# A nanobody against a Caulobacter plasmid stabilization protein

The starting design is a nanobody (VHH) of 113 residues that finds no reliable position on its target, a plasmid stabilization protein from Caulobacter. All structures and binding effects here come from computation, not experiment.

Target sequence: MRVRLAATARRDVLRLADFLQERNPAAAKRAMDAIEAGLLSLSEMAERGYRARLGSMRQLFVPFGRAGYVMQYLVDEGEVVVLRIIHALEDR

Starting nanobody: DVQLVESGGGLVQPGGSLRLSCAASESIAGMLFMAWYRQGPGEQRELVAVIFIGDPPDYADSVKGRFTISRDNAKNMVYLLMSNLRPEDTAVYYCNRNYGGPWGQGTQVTVSS

The two are predicted to dock like this:
Amino acid sequence: MRVRLAATARRDVLRLADFLQERNPAAAKRAMDAIEAGLLSLSEMAERGYRARLGSMRQLFVPFGRAGYVMQYLVDEGEVVVLRIIHALEDR
Amino acid sequence: DVQLVESGGGLVQPGGSLRLSCAASESIAGMLFMAWYRQGPGEQRELVAVIFIGDPPDYADSVKGRFTISRDNAKNMVYLLMSNLRPEDTAVYYCNRNYGGPWGQGTQVTVSS
Repeated sequence: MRVRLAATARRDVLRLADFLQERNPAAAKRAMDAIEAGLLSLSEMAERGYRARLGSMRQLFVPFGRAGYVMQYLVDEGEVVVLRIIHALEDR
Repeated sequence: DVQLVESGGGLVQPGGSLRLSCAASESIAGMLFMAWYRQGPGEQRELVAVIFIGDPPDYADSVKGRFTISRDNAKNMVYLLMSNLRPEDTAVYYCNRNYGGPWGQGTQVTVSS
């Protein structure tokens, strides 16, 4: 089963990368690696049949540094669709 | 780490075209996304185009409609087709998959009459 990024999530990736690149380029690479690992973990869950509530929005927290990232996703027609990727402090 | 090598830059006249290439040292078929950046003289590096696996590409507003990013998984290549080039497109162009570096040497594109 595959993981797909909706247009909103793709824009989120670009926004997060630009923000980090301006402030701390070394951290930007590590943060993007953590986000990629989080996306791959959703693919594993989907392969294990994690589809009990189709269409229900779910969240995955990806730890990074003192905070992390929240991925908002749903399962749609046999794939995981990531809708948003947000820094955890933005979600407050 | 995956090694990414840029090539295909050069000197072109305004309105001209170039095709940049990014050769990867490993299979790109499983890579979530690949991107092109550019850095002009005295400017910060900016995102130009990105291609996500299984999704349509996305572009900076300044190049939308003129540039096309594509990938060839069989050749481990990512391309940037640039058309209708303008002097403000003059920059060193980099490909990257892990925002923030390490950056390759890039390939120089110079648009001048």

Residues are numbered sequentially along each chain, not by an antibody scheme. Each step mutates the incumbent, the best design so far, and is judged against it.

## Step 1

What do F52W in CDR2 and Y99Q and G100L in CDR3 do for a binder with no dependable contacts?

Together they are predicted to be neutral, so the starting design stays. The variant also lacks a reliable pose, which leaves little to learn about these side chains.

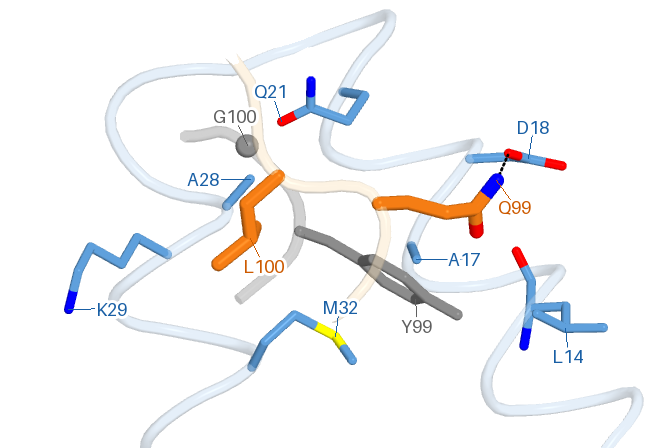
Binder mutations Y99Q and G100L near target A17, Q21 and K29, with old side chains gray, new ones orange and target residues blue. Each close-up shows one of several predicted models, with close polar atoms joined by dashes; a bond that most other predictions lack is treated as absent in the text.

## Step 2

Neither G30 nor M31 in CDR1 has a known target partner. What follows from G30N and M31W?

The design ranks far higher and becomes the incumbent. It now has a defined pose, yet N30 only grazes target E36 and L40, and W31 only grazes E36. Such light contacts hardly explain the gain. One or both mutations may instead shape CDR1 so that other residues can dock.

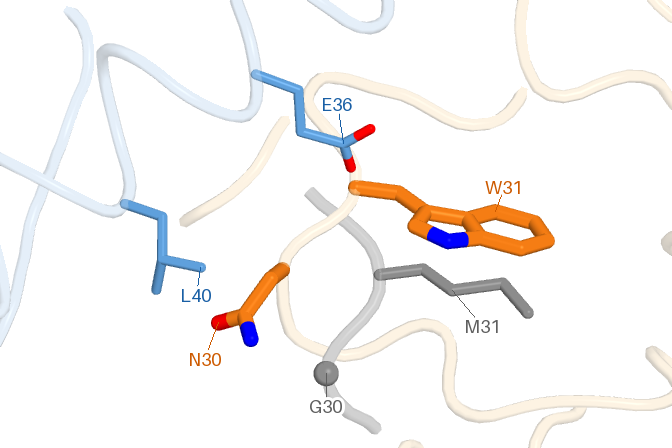
G30N and M31W beside target E36 and L40.

## Step 3

Binder F52 rests against target L5, R10 and L14. How does F52Y, which adds one hydroxyl, fare?

It is predicted to impair binding and is dropped. Y52 keeps L5 and R10, but both it and binder V50 lose L14. Binder D55 gains contacts with target R4 and L5, without making up the difference. This largely nonpolar patch probably accommodates a polar ring tip poorly.

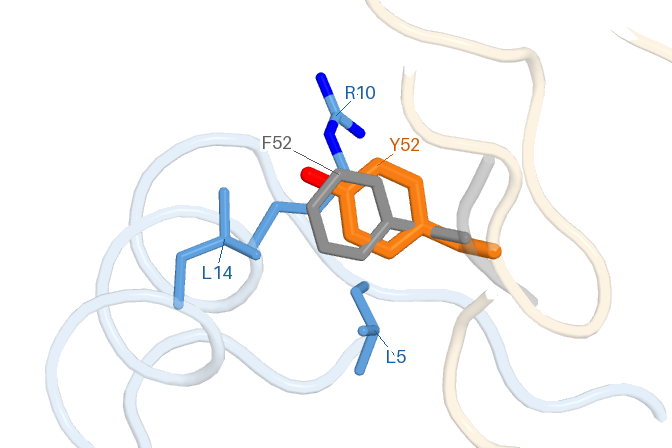
F52Y with target L5, R10 and L14.

## Step 4

Binder R97 forms a salt bridge with target E36 but lies near the like-charged K29, which binder G101 brushes. What happens with R97W and G101K?

The variant ranks far lower, and the incumbent stands. No reliable pose remains. Tryptophan cannot pair with the charge on E36, and the new lysine may repel K29, so either could be responsible.

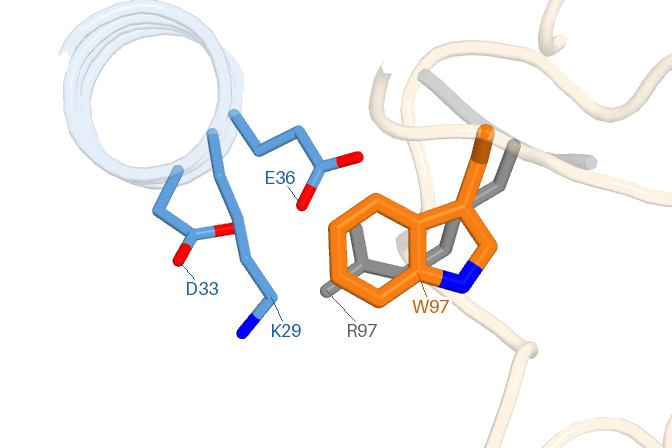
R97W near target K29, D33 and E36.

## Step 5

Besides the R97 bridge to target E36, CDR3 has Y99 lying on target A17 and Q21, and G100 skimming P25 and K29. What is the effect of R97G, Y99Q and G100A?

The modelled interface deteriorates, so none is kept. The pose shifts: G97 has no steady partner, A100 grazes Q21, and Q99 hydrogen-bonds to target K29, D33 and E36. Binder L32 also stops packing on E36. The new polar contacts apparently cannot replace the salt bridge and aromatic packing.

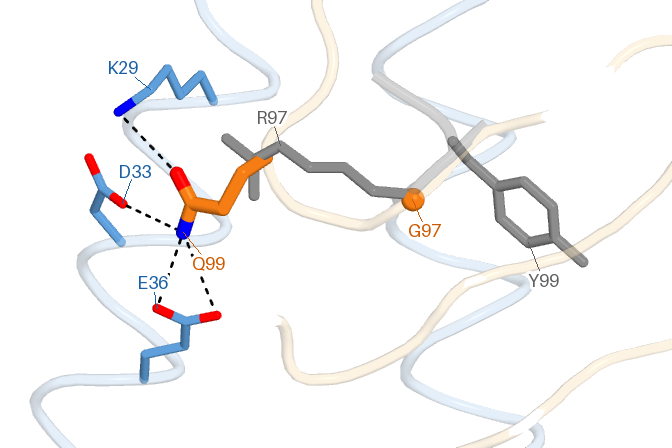
Y99Q and R97G with target K29, D33 and E36, the old binder laid onto the new pose.

## Step 6

In CDR2, P56 sits against target R10. How does P56H compare?

It is predicted to improve binding and joins the incumbent. H56 still lies against R10, while the contacts change elsewhere: binder N30 settles onto target L40, F52 adds V13, and L32 lets go of L39. Replacing the rigid proline may allow the binder to seat itself better.

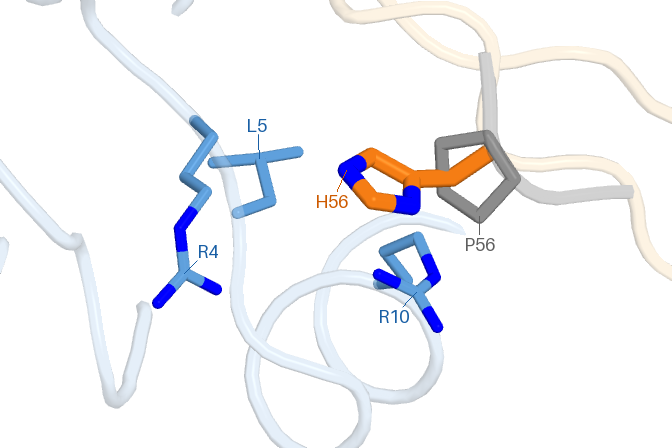
P56H with target R4, L5 and R10.

## Step 7

Binder L32 packs against target V13, M32 and E36, and its backbone hydrogen-bonds to E36. H56 touches target R10, while N98 contacts M32 and hydrogen-bonds to E36. What comes of L32Y, H56E and N98Y?

This combination ranks lower and is set aside. E56 gains a salt bridge to R10 and a hydrogen bond to the L5 backbone. Y32 moves to E36, L39 and L40, and Y98 covers V13, L14, A17 and M32. Both hydrogen bonds to E36 are gone, a loss that may outweigh the added contacts.

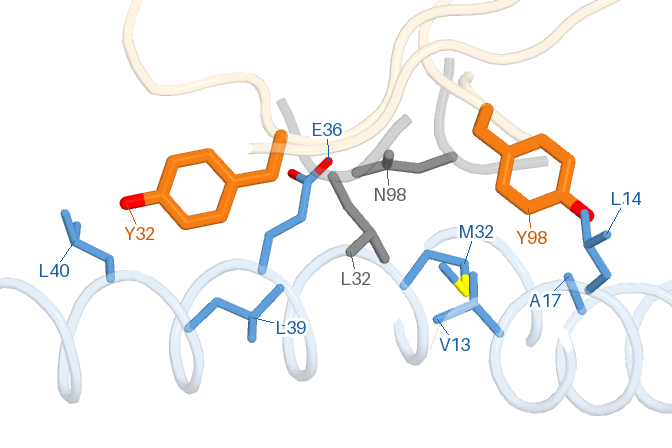
L32Y and N98Y among target V13, A17, M32, E36 and L39.

## Step 8

What if H56G removes the side chain that binder position 56 lays against target R10?

The mutation is predicted to be strongly deleterious, and H56 stays. Glycine makes only a glancing contact with R10. In this version of the loop, the lost packing and added flexibility are both plausible costs.

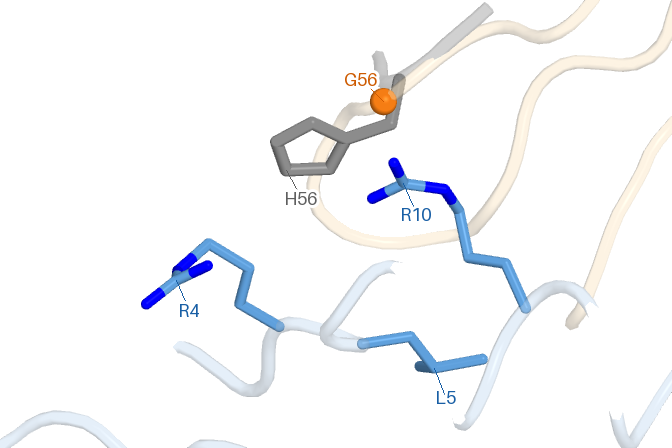
H56G with target R4, L5 and R10.

## Step 9

Binder W31 grazes target E36, F33 packs against V13, and V50 just reaches L14. How do W31F, F33M and V50F change things?

They rank about level with the incumbent, which is retained. F31 still grazes E36, M33 has no steady contact, and F50 packs on L14. Binder Y99 gains target M32 but loses a hydrogen bond to D18. Gains and losses seem to cancel.

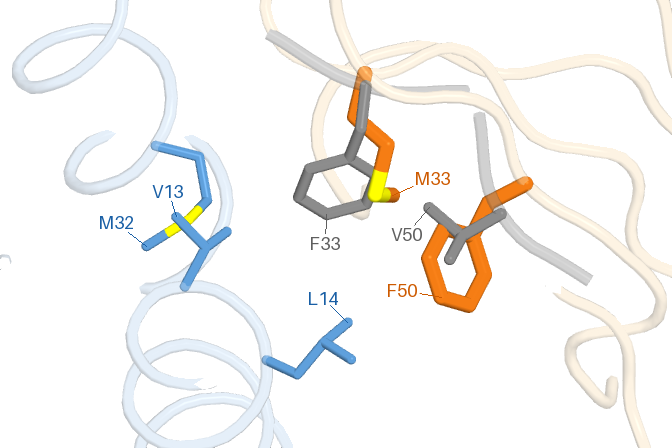
F33M and V50F with target V13, L14 and M32.

## Step 10

Binder H56 touches target R10, and N98 contacts M32 while hydrogen-bonding to E36. What results from pairing H56G with N98R?

The pair is predicted to impair binding severely and is discarded. The model no longer places the binder reliably. H56G was costly by itself in this background, so the share due to arginine is uncertain.

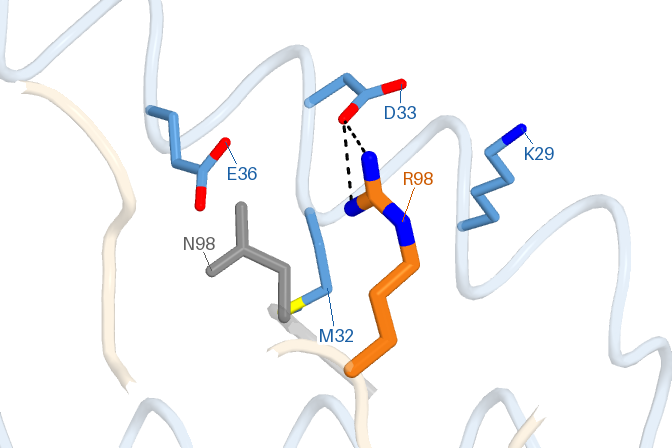
N98R near target K29, M32, D33 and E36.

## Step 11

Binder N30 rests on target L40, and L32 fits against V13, M32 and E36. What do N30H and L32F bring?

The modelled interface deteriorates, leaving the incumbent in place. H30 has no steady partner. F32 keeps the backbone hydrogen bond to E36 but trades V13 and M32 for V3, L39 and L40. In CDR3, N98 loses target M32, and Y99 loses its packing on Q21 and its bond to D18. The larger ring may disturb how the neighboring loop sits.

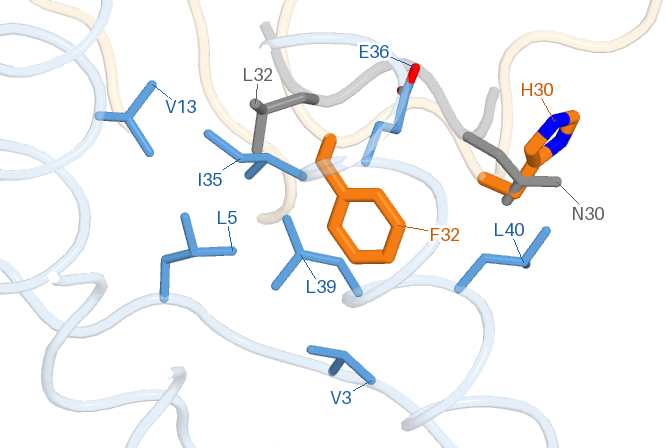
L32F and N30H with target V3, V13, E36, L39 and L40.

## Step 12

Binder N30 touches target L40, I53 has no steady contact, and Y99 spans A17, D18 and Q21, hydrogen-bonding to D18. Where do N30E, I53Y and Y99S rank?

They rank lower and are not carried forward. E30 grazes E36 and L40, Y53 grazes V3, and S99 scarcely reaches A17 and Q21. Binder N98 also loses its hydrogen bond to E36. Serine is probably too small to cover this helix face, and E30 brings a like charge toward E36.

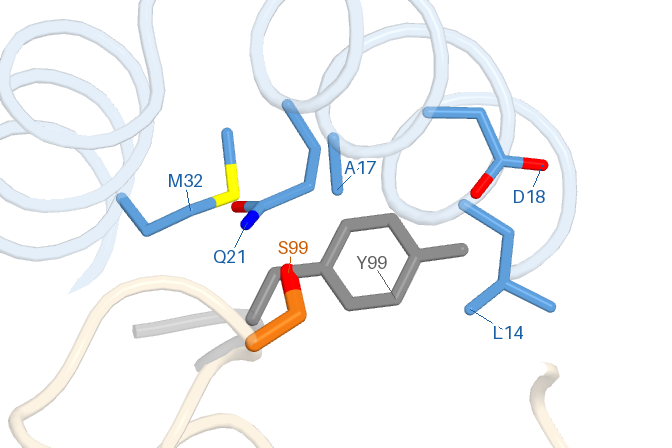
Y99S with target A17, D18 and Q21.

## Step 13

Binder F52 covers target L5, R10, V13 and L14, R97 pairs with E36, and G100 skims K29. What is predicted for F52W, R97L and G100V?

The set is predicted to be strongly deleterious and is dropped. W52 keeps all four partners, V100 packs on target A28 and K29, and binder H56 and D58 gain polar links to R10. However, L97 has no steady contact, and N30 leaves L40. The missing E36 salt bridge is the leading suspect, though it is not tested alone.

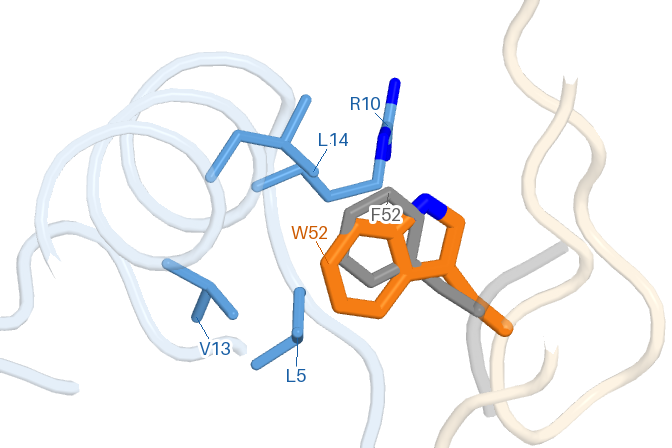
F52W with target L5, R10, V13 and L14.

## Step 14

Binder N98 lies against target M32 and hydrogen-bonds to E36. What does N98H do alone?

It is predicted to impair binding, so asparagine remains. H98 packs on target K29 and M32 and hydrogen-bonds to D33 instead of E36. This single change suggests that the identity of the partner matters, and that the small amide is well placed to reach E36.

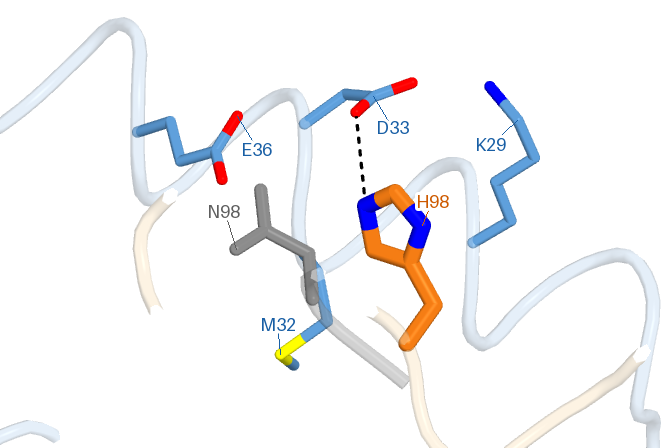
N98H with target K29, M32, D33 and E36.

## Step 15

Binder F33 contacts target V13, and Y99 lies across A17, D18 and Q21. How does the design respond to F33P and Y99H?

It ranks far below the incumbent and is discarded. No dependable pose survives. Proline could distort the backbone at the end of CDR1, and histidine offers less surface than tyrosine, but their effects cannot be separated.

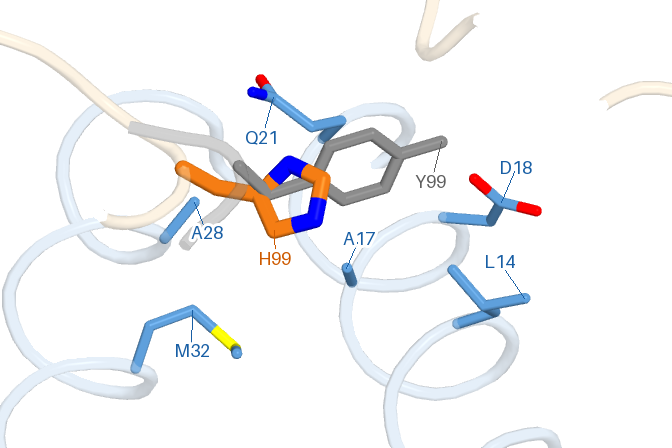
Y99H near target A17, D18 and Q21.

## Step 16

Binder H56 rests against target R10, P57 has no steady contact, and G100 skims K29. What do H56G, P57I and G100Q do together?

The modelled interface improves greatly, and this becomes the incumbent. G56 and I57 only graze R10, while Q100 packs against K29. Binder D58 gains a salt bridge to R10, and the backbones of G54 and Y99 hydrogen-bond to target R2 and Q21, respectively. N30 loses its packing on L40, and Y99 its bond to D18.

Since H56G alone ranked far lower, its effect evidently depends on context. Replacing P57 as well may let CDR2 take a new shape, though Q100 could also account for the gain.

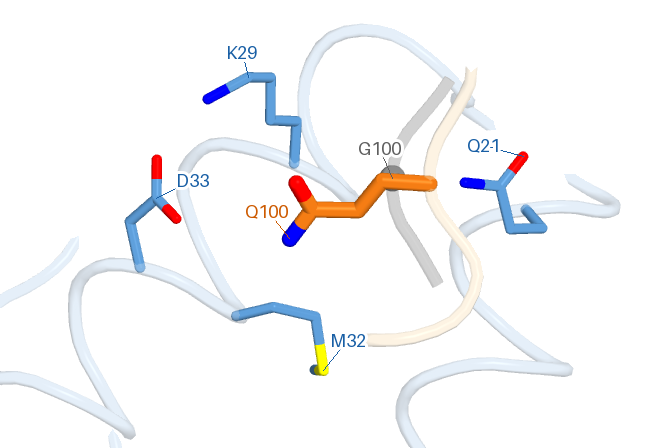
G100Q with target Q21, K29, M32 and D33.

## Step 17

Binder L32 now packs on target V13, I35 and E36, F33 covers V13, L14 and A17, and the G54 backbone bonds to R2. What follows from L32Y, F33W and G54Q?

They are predicted to impair binding sharply, and none is kept. The pose shifts, with Y32 on V3, E36 and L39, W33 on V13, M32, E36 and L39, and Q54 on R2 and R4. Hydrogen bonds to E36 and R2 persist, but binder F52 loses L14, I53 loses L5, and Y99 loses D18. The extra bulk probably pushes the binder out of its fit.

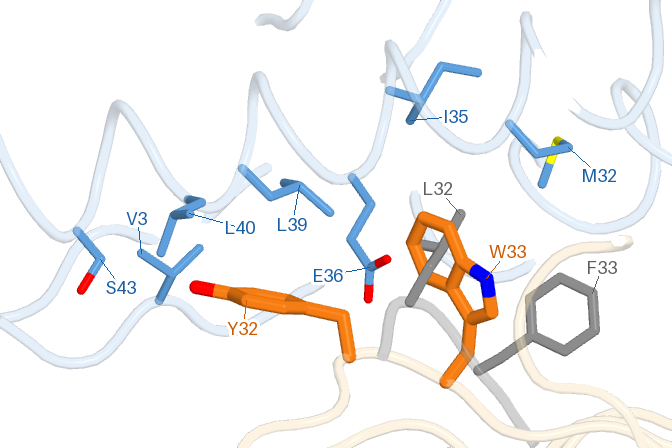
L32Y and F33W with target V3, M32, E36 and L39.

## Step 18

Binder N30 grazes target E36 and L40, F52 covers L5, R10, V13 and L14, and D58 pairs with R10. How do N30D, F52Y and D58Y fare?

The variant ranks far lower, so the incumbent holds. Its placement becomes uncertain. All three mutations are plausible causes: D30 adds negative charge near E36, F52Y was unfavorable alone, and Y58 cannot form the salt bridge.

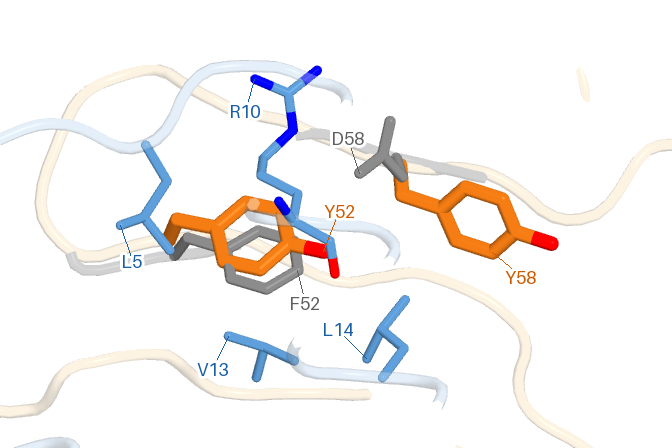
F52Y and D58Y near target L5, R10, V13 and L14, the variant laid onto the earlier design's pose.

## Step 19

Binder F52 sits on the patch around target V13 and L14, N98 contacts M32 and E36, and Y99 spans A17, D18 and Q21. What happens with F52R, N98K and Y99W?

The predicted effect is strongly deleterious, and the mutations are dropped. The binder has no reliable pose. Arginine would put a positive charge on nonpolar surface beside target R10, a likely mismatch, although the two CDR3 changes may also contribute.

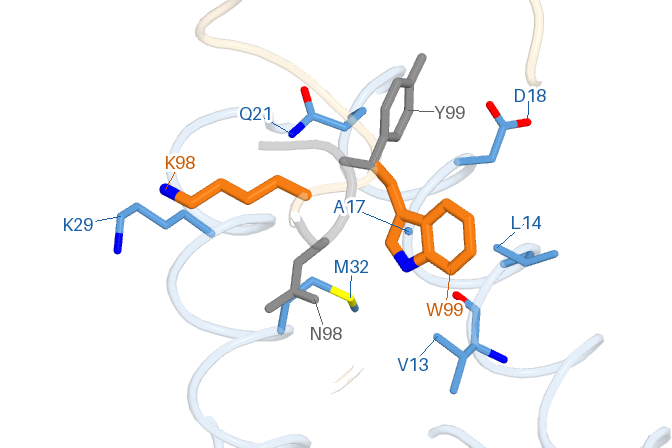
Y99W and N98K near target A17, Q21 and M32, the variant laid onto the earlier design's pose.

## The resulting design

The best design overall comes from step 16. It carries G30N, M31W, P56G, P57I and G100Q, ranks far above the start, and has a confidently predicted interface.

Final nanobody: DVQLVESGGGLVQPGGSLRLSCAASESIANWLFMAWYRQGPGEQRELVAVIFIGDGIDYADSVKGRFTISRDNAKNMVYLLMSNLRPEDTAVYYCNRNYQGPWGQGTQVTVSS

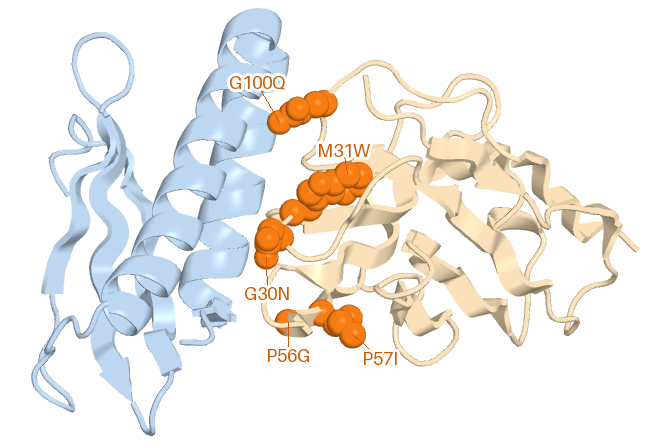
The whole final complex, with the target pale blue, the binder pale orange and side chains that differ from the start as orange spheres.

## What this target wants from a binder

The predictions favor nonpolar packing on target L5, V13, L14, A17 and I35. Binder L32, F33, F52 and I53 supply it. Phenylalanine is preferred to tyrosine at 52, and every variant with an aromatic ring at 32 ranks lower, though always alongside other mutations. Position 33 tolerates methionine when accompanied by W31F and V50F.

Around that core, they favor matched polar partners. Target E36 takes a salt bridge from binder R97 and hydrogen bonds from N98 and the L32 backbone. Target R10 pairs with the acidic D58, and R2 with the G54 backbone. Tyrosine at 99 covers target A17, D18 and Q21, while Q100 lies against K29.

Lightly contacting positions matter too, perhaps through loop shape. The models favor N30 with W31, and G56 together with I57 and Q100.

The changes to avoid, on these predictions, are giving up the contacts to E36, placing polar or charged groups at 52, crowding positions 32 and 33, and introducing glycine at 56 on its own. New contacts often fail to repay the ones they displace.